Engineer: The site on this ester cyclase from Halobacteria is mostly a run of strands, with hydrophobic side chains lying among acidic ones. How does a helical minibinder cover the greasy part while accommodating the charges?

Target: MTETNTAQSEQVARDFVAWENGDDSKIDVVSESLDMYNPGLPNGEAHHREEVAAYLYESRAAFPDAAFLIEEIVADDNVILAELTVRGTHQGEFKGIPPTGRRVEFGAMARYVVADGKVEECHVYYDTKTLANQLGLTFPTVLGQLPKLILRKLKAKL

Starting binder: EERETLIKEFIKSQKEMDKKFKRMVERLIKRGGDPKSIKEVVKEYEKIKKRRLEKLEEILEEL

Here is the predicted structure of the unmutated complex.
Amino acid sequence: MTETNTAQSEQVARDFVAWENGDDSKIDVVSESLDMYNPGLPNGEAHHREEVAAYLYESRAAFPDAAFLIEEIVADDNVILAELTVRGTHQGEFKGIPPTGRRVEFGAMARYVVADGKVEECHVYYDTKTLANQLGLTFPTVLGQLPKLILRKLKAKL
Amino acid sequence: EERETLIKEFIKSQKEMDKKFKRMVERLIKRGGDPKSIKEVVKEYEKIKKRRLEKLEEILEEL
Repeated sequence: MTETNTAQSEQVARDFVAWENGDDSKIDVVSESLDMYNPGLPNGEAHHREEVAAYLYESRAAFPDAAFLIEEIVADDNVILAELTVRGTHQGEFKGIPPTGRRVEFGAMARYVVADGKVEECHVYYDTKTLANQLGLTFPTVLGQLPKLILRKLKAKL
Repeated sequence: EERETLIKEFIKSQKEMDKKFKRMVERLIKRGGDPKSIKEVVKEYEKIKKRRLEKLEEILEEL
């Protein structure tokens, strides 16, 4: 197709990332039937805009300063492949893990499929080991964190 | 002439895209990209390249 269609789809993907960064005014670029595939999701996938929004808001509760930064994009027609920097500080419970207080910053790639001015499909690729390492949750670093994590888990119950 | 212009523009834009994608992958590797993630990303890019070529071939057939 033409470069105009590519440019329009690229802008839709940029607006989708803005929505993920907390700009609620961009919700119109998010398809109601959105399919998201992301290794950070409970089953690796979420379907429909409401389910994706729920996990996004839950993730932001854990990382209130979360930011997703577009580094570069390659795109053709309605398919966009974006390089992202993901960063945040682990300040709330995330996937059952009490806040570690650690900062994360890692690279990800995302593929967006745009239809009718909305993102219909999003696949996210990143190394979950890198994230776990940065949070201090891998052996042997996790051993030094256990007393702190246990205390934080007990405190959360109170 | 029209045909040659389309082919020349395609080659130029594809070279620019390849250069960008190579940098994207290089940064991903430096920042902890695992081999499975890199492999999937490359597969997705190859699909984009294939579709771009198919669109060019369709346009050239109409000339």

Analyst: It lays two helices, joined by a short loop, over a patch that includes the target's V74, L81, M109 and Y125, bordered by E72, D76, E83 and D127. All structures and changes in binding here are computed, and none is confirmed by measurement.

Engineer: What about F21->L/R51->E? In the first helix, F21 rests on target V74 and L81; in the second, R51 grazes target D76 and V79.

Analyst: That design is expected to be a weaker binder than the start. L21 hardly reaches either partner, and binder K20 loses its hydrogen bond to the target backbone. Leucine may be too small, and E51 adds negative charge near an acidic edge.

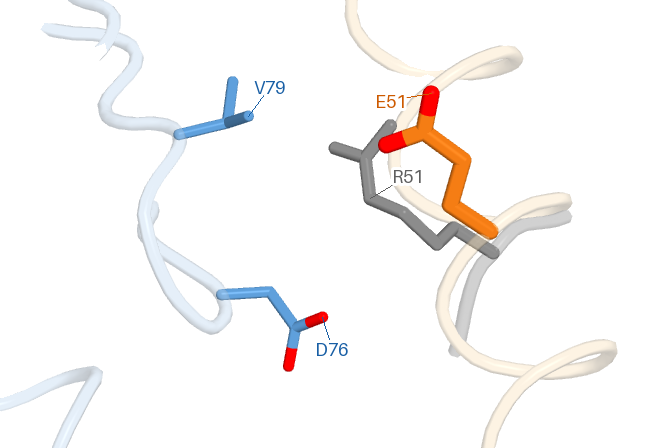
R51->E near target D76 and V79, with the old side chain gray, the new one orange and target residues blue. The close-ups each come from a single predicted structure, whose polar contacts are dashed; the discussion ignores those that don't recur across predictions.

Engineer: Back on the starting design, K20->M/M24->K? K20 hydrogen-bonds to the backbone of target I73, and M24 lies against target E72, V74, A82, E83 and M109.

Analyst: We expect a much weaker binder, with no reliable placement on the target. Burying a charge at 24 could be costly, and methionine at 20 cannot make lysine's hydrogen bond.

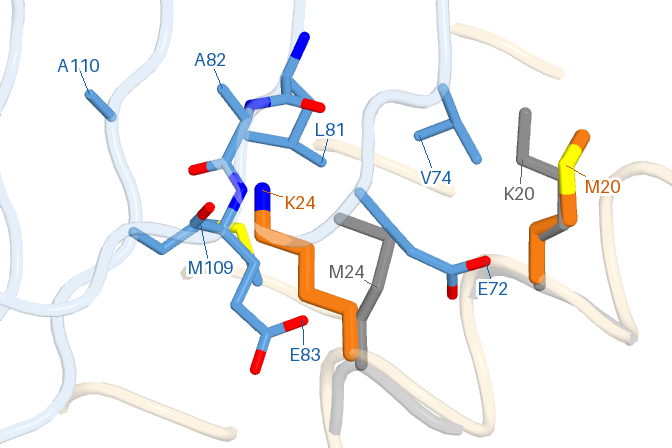
K20->M/M24->K laid onto the earlier pose, near target E72, V74 and M109.

Engineer: And R31->D/R52->F? R31, late in the first helix, pairs with target E83 and hydrogen-bonds to T85. R52, in the second, pairs with target D76.

Analyst: A far weaker binder is predicted, and its position is uncertain. Both salt-bridging arginines go, and aspartate probably repels the acidic surface.

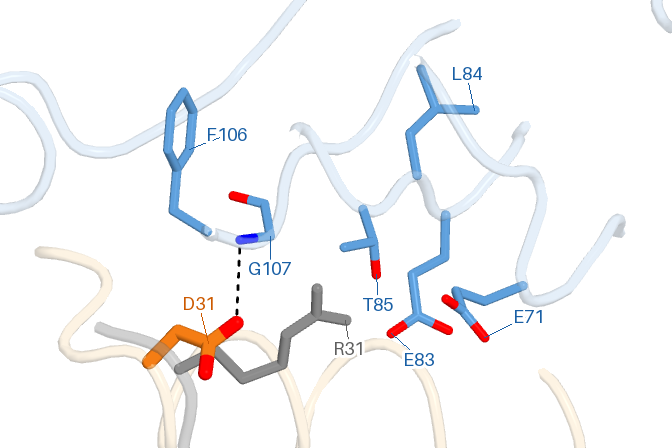
R31->D near target E83 and T85.

Engineer: Take R27->Y/G33->R. R27 bridges target E72 and E83 from the first helix, while G33 in the loop brushes target D127.

Analyst: This is expected to be a much weaker binder, without a trustworthy pose. Tyrosine cannot balance two carboxylates, which may explain it, though arginine could also disturb the loop.

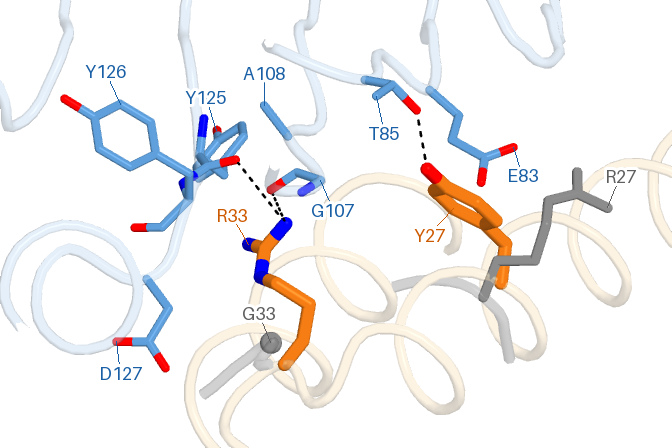
R27->Y/G33->R near target E83, Y126 and D127.

Engineer: What of K20->M/M24->Q, again replacing the hydrogen bond to target I73 and the methionine against V74 and M109?

Analyst: The prediction is a far weaker binder with no settled pose. Even an uncharged polar group may suit position 24 poorly, but both designs share K20->M, so the cause stays open.

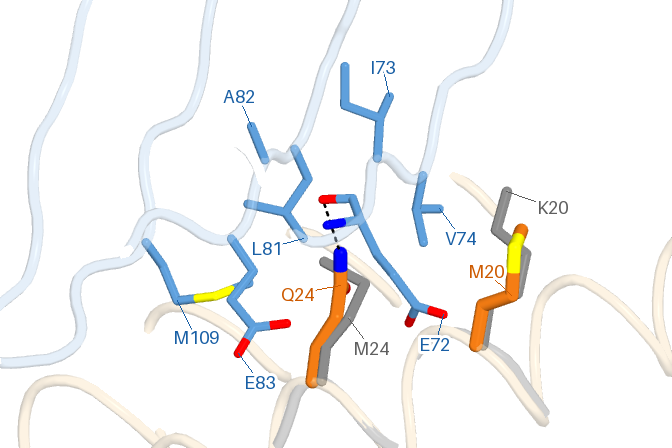
K20->M/M24->Q near target I73, V74 and M109.

Engineer: How about R27->F/R31->Y, where both arginines pair with target E83?

Analyst: It is expected to be a much weaker binder. F27 leans on target E71, E83 and G107, and Y31 makes a backbone hydrogen bond with G107. These contacts apparently cannot replace the salt bridges.

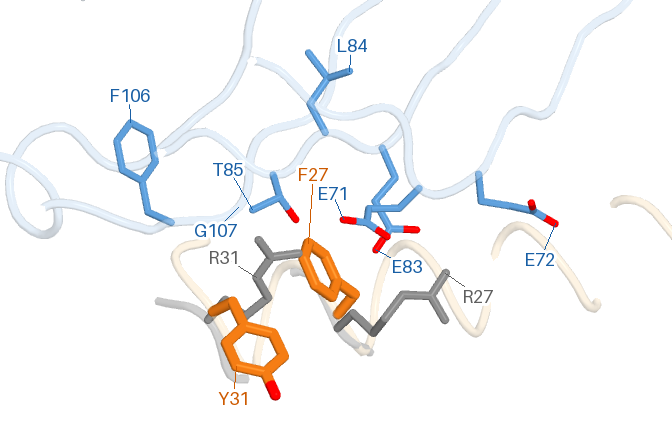
R27->F/R31->Y near target E71, E83 and G107.

Engineer: Consider S37->N/V41->I in the second helix. S37 skims target Y126 and D127, and V41 sits on target M109 and Y125.

Analyst: A stronger binder is expected, making this the best design so far. N37 packs against Y125 and hydrogen-bonds to the backbone of Y126. I41 keeps valine's partners, and binder M24 gains target I73. The longer amide and extra carbon plausibly tighten the fit, though their contributions aren't separated.

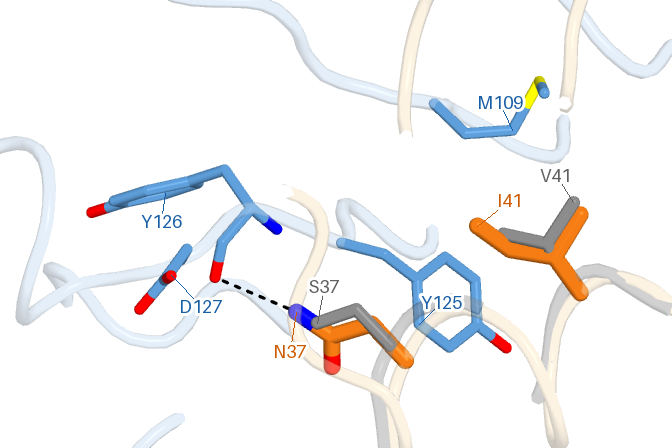
S37->N/V41->I near target M109, Y125 and Y126.

Engineer: Building on that, D34->K/I41->M? D34 in the loop lies against the like-charged target D127, and I41 covers target M109 and Y125.

Analyst: We expect a weaker binder than the best design so far. K34 removes the like-charge pairing, but M41 loses Y125, and binder M24 loses target I73 and M109. Flexible methionine may fill this spot less well than a branched side chain.

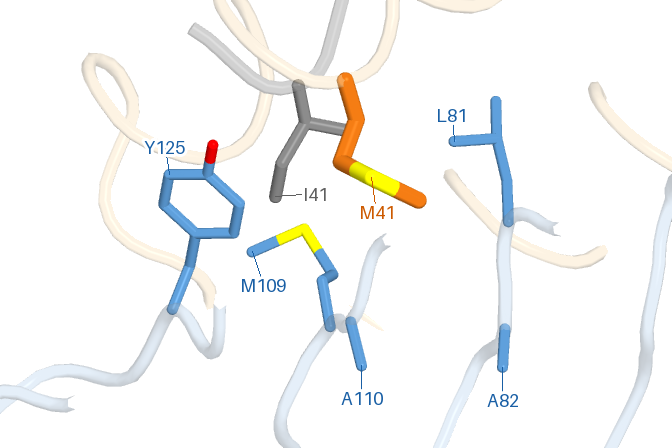
I41->M near target M109 and Y125.

Engineer: And I41->A/E57->K? I41 has those same partners, and E57 in the second helix has no steady target contact.

Analyst: This design is predicted to be a weaker binder. A41 retains M109 but loses Y125, and K57 still makes no lasting contact. Alanine is probably too short to span both.

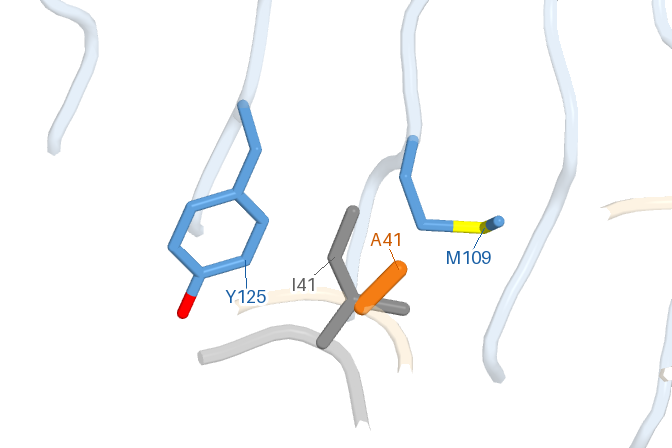
I41->A near target M109 and Y125.

Engineer: What about R31->I/G32->H? R31 hydrogen-bonds to target T85, and G32 in the loop grazes target D127 and T130.

Analyst: A weaker binder is the expectation. I31 only brushes target F106 and G107, H32 gains nothing, and binder N37 slips off target Y125. The lost hydrogen bond may matter, as may glycine's backbone freedom.

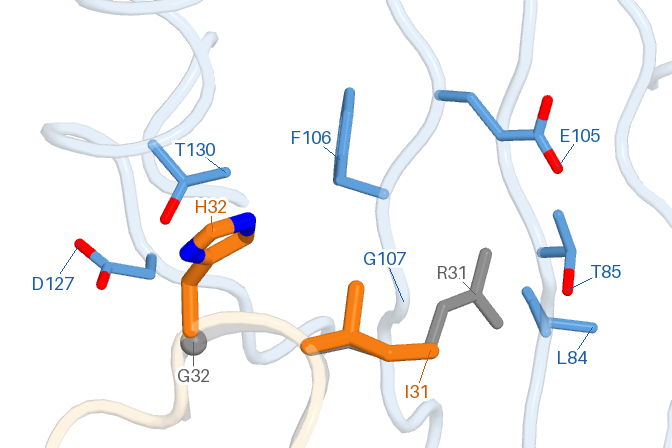
R31->I/G32->H near target T85, G107 and D127.

Engineer: Take G33->Q/K55->R. G33 is just within reach of target D127, and K55, late in the second helix, pairs with target D76 and D77.

Analyst: It is expected to be a stronger binder and becomes the best design so far. Q33 packs against target Y126 and hydrogen-bonds to the backbones of Y125 and D127. R55 pairs with D76 alone, which binder I48 now also touches. Glutamine's new bonds are the likelier cause, though neither replacement appears alone.

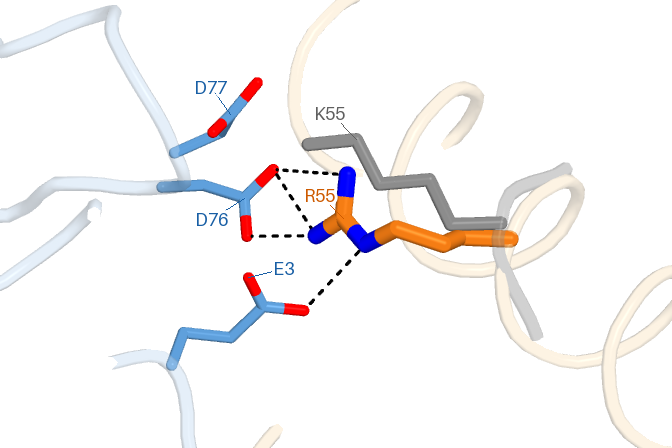
K55->R near target D76 and D77.

Engineer: From there, Q33->E/I48->F? Q33 holds those backbone bonds, and I48 in the second helix rests on target D76, V79 and L81.

Analyst: We expect a far weaker binder. F48 adds target V74 and A75, but binder F21 loses V74, suggesting crowding. E33 gives up the bond to Y125 and puts negative charge beside D127. Either could be responsible.

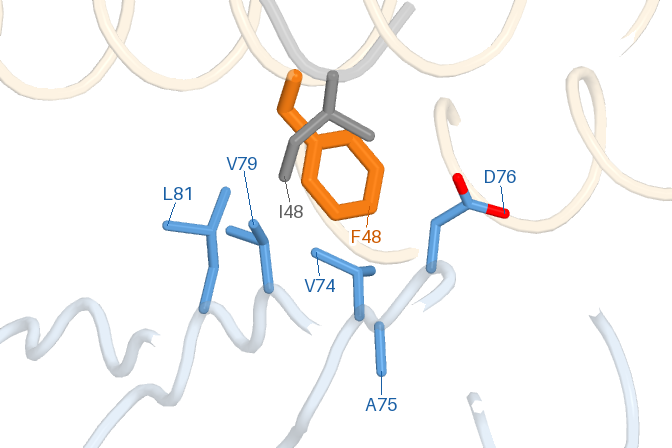
I48->F near target V74, V79 and L81.

Engineer: How does R23->K/E44->Q fare? R23 in the first helix pairs with target E72, and E44 in the second with target R111.

Analyst: It is expected to be about as strong a binder, so the best design so far stays. Q44 hydrogen-bonds to R111, while K23 and binder R27 both let go of E72. Those salt bridges seem dispensable here.

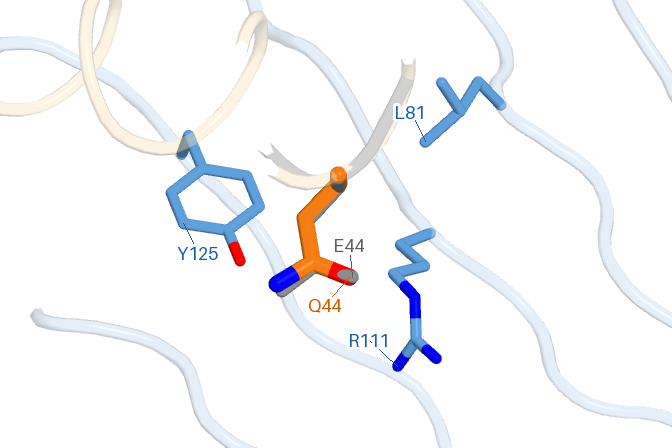
E44->Q near target R111 and Y125.

Engineer: And R23->K/N37->I, with R23 on target E72 and N37 on target Y125 and the backbone of Y126?

Analyst: Predicted binding is essentially unchanged. K23 again leaves E72. I37 lies against Y125, Y126 and D127, and binder E44 gains a hydrogen bond to Y125, perhaps offsetting the one asparagine made. Neither replacement is kept.

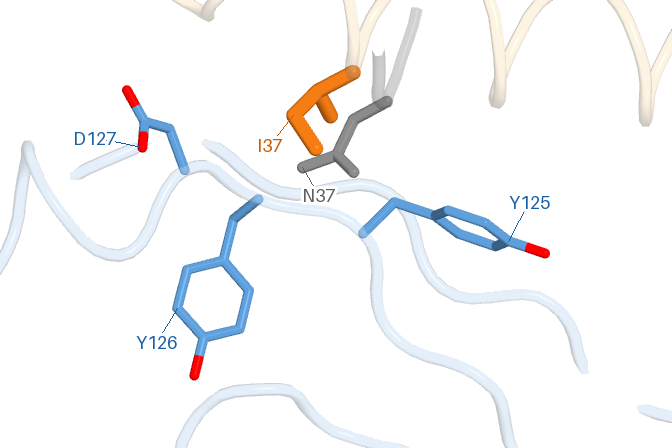
N37->I near target Y125, Y126 and D127.

Engineer: What of R31->T/R52->H? R31 now pairs with target E105 while bonding to T85, and R52 pairs with target D76.

Analyst: That is expected to be a weaker binder. T31 scarcely reaches the target, and H52 touches D76 without a salt bridge. Binder R51 picks up target D77, but that apparently cannot make up for two long, charged side chains.

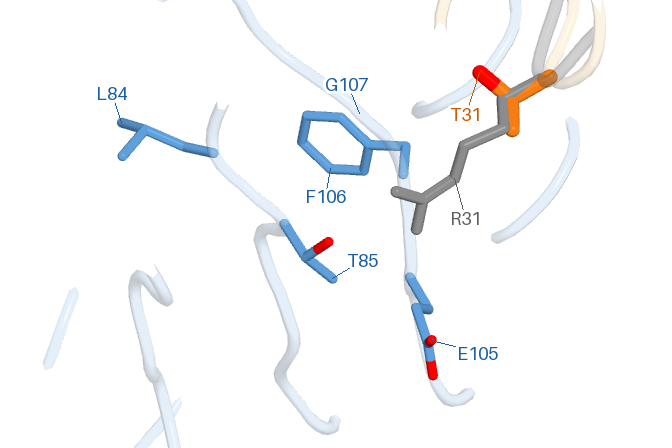
R31->T near target T85, E105 and G107.

Engineer: And E44->L/R55->A, where E44 pairs with target R111 and R55 with target D76?

Analyst: We expect neither a stronger nor a weaker binder, so neither is kept. L44 packs against target L81, R111 and Y125, while A55 has no steady contact. The salt bridges may contribute little, or the new packing may compensate.

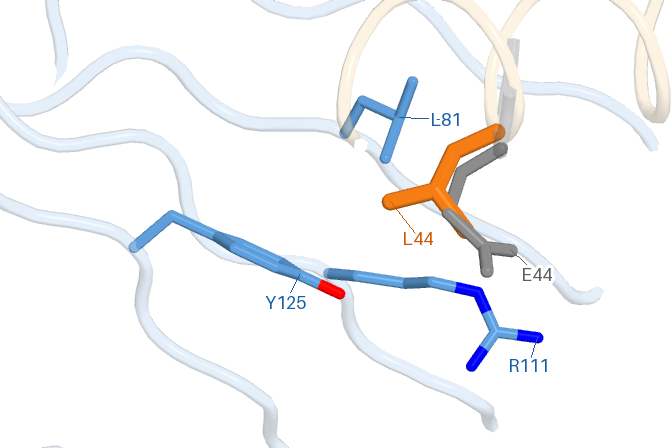
E44->L near target L81, R111 and Y125.

Engineer: Which design is best overall?

Analyst: The one carrying G33->Q/S37->N/V41->I/K55->R. It is expected to be a much stronger binder than the start, with a confidently modelled interface.

Final binder: EERETLIKEFIKSQKEMDKKFKRMVERLIKRGQDPKNIKEIVKEYEKIKKRRLERLEEILEEL

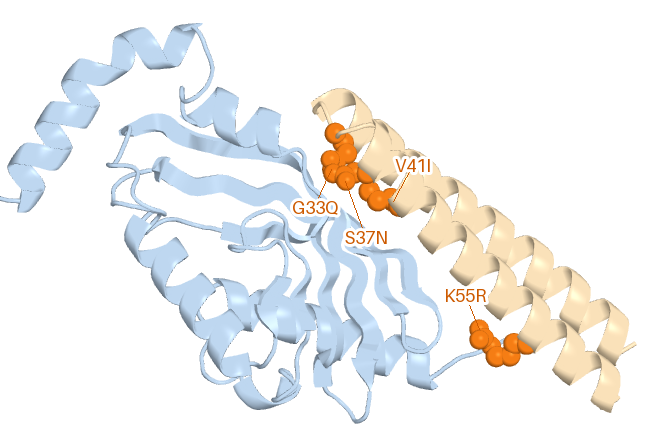
The final complex, with the target pale blue, the binder pale orange and side chains that differ from the start as orange spheres.

Engineer: So what does this target want from a binder?

Analyst: The predictions favor a fitted hydrophobic center: binder F21, M24, I41 and I48 over target V74, L81, M109 and Y125. Around it, they favor K20 and Q33 bonding to the target backbone, and arginines at binder positions 27, 31 and 52 facing target E83, E105 and D76. Position 37 accepts asparagine or isoleucine, and positions 23, 44 and 55 look tolerant.

Since replacements come in pairs, each assignment is an inference. Still, the predictions argue against polar groups at 24, alanine or methionine at 41, a bulky ring at 48, new acids near the target's carboxylates, and trading away the arginines at 27, 31 and 52.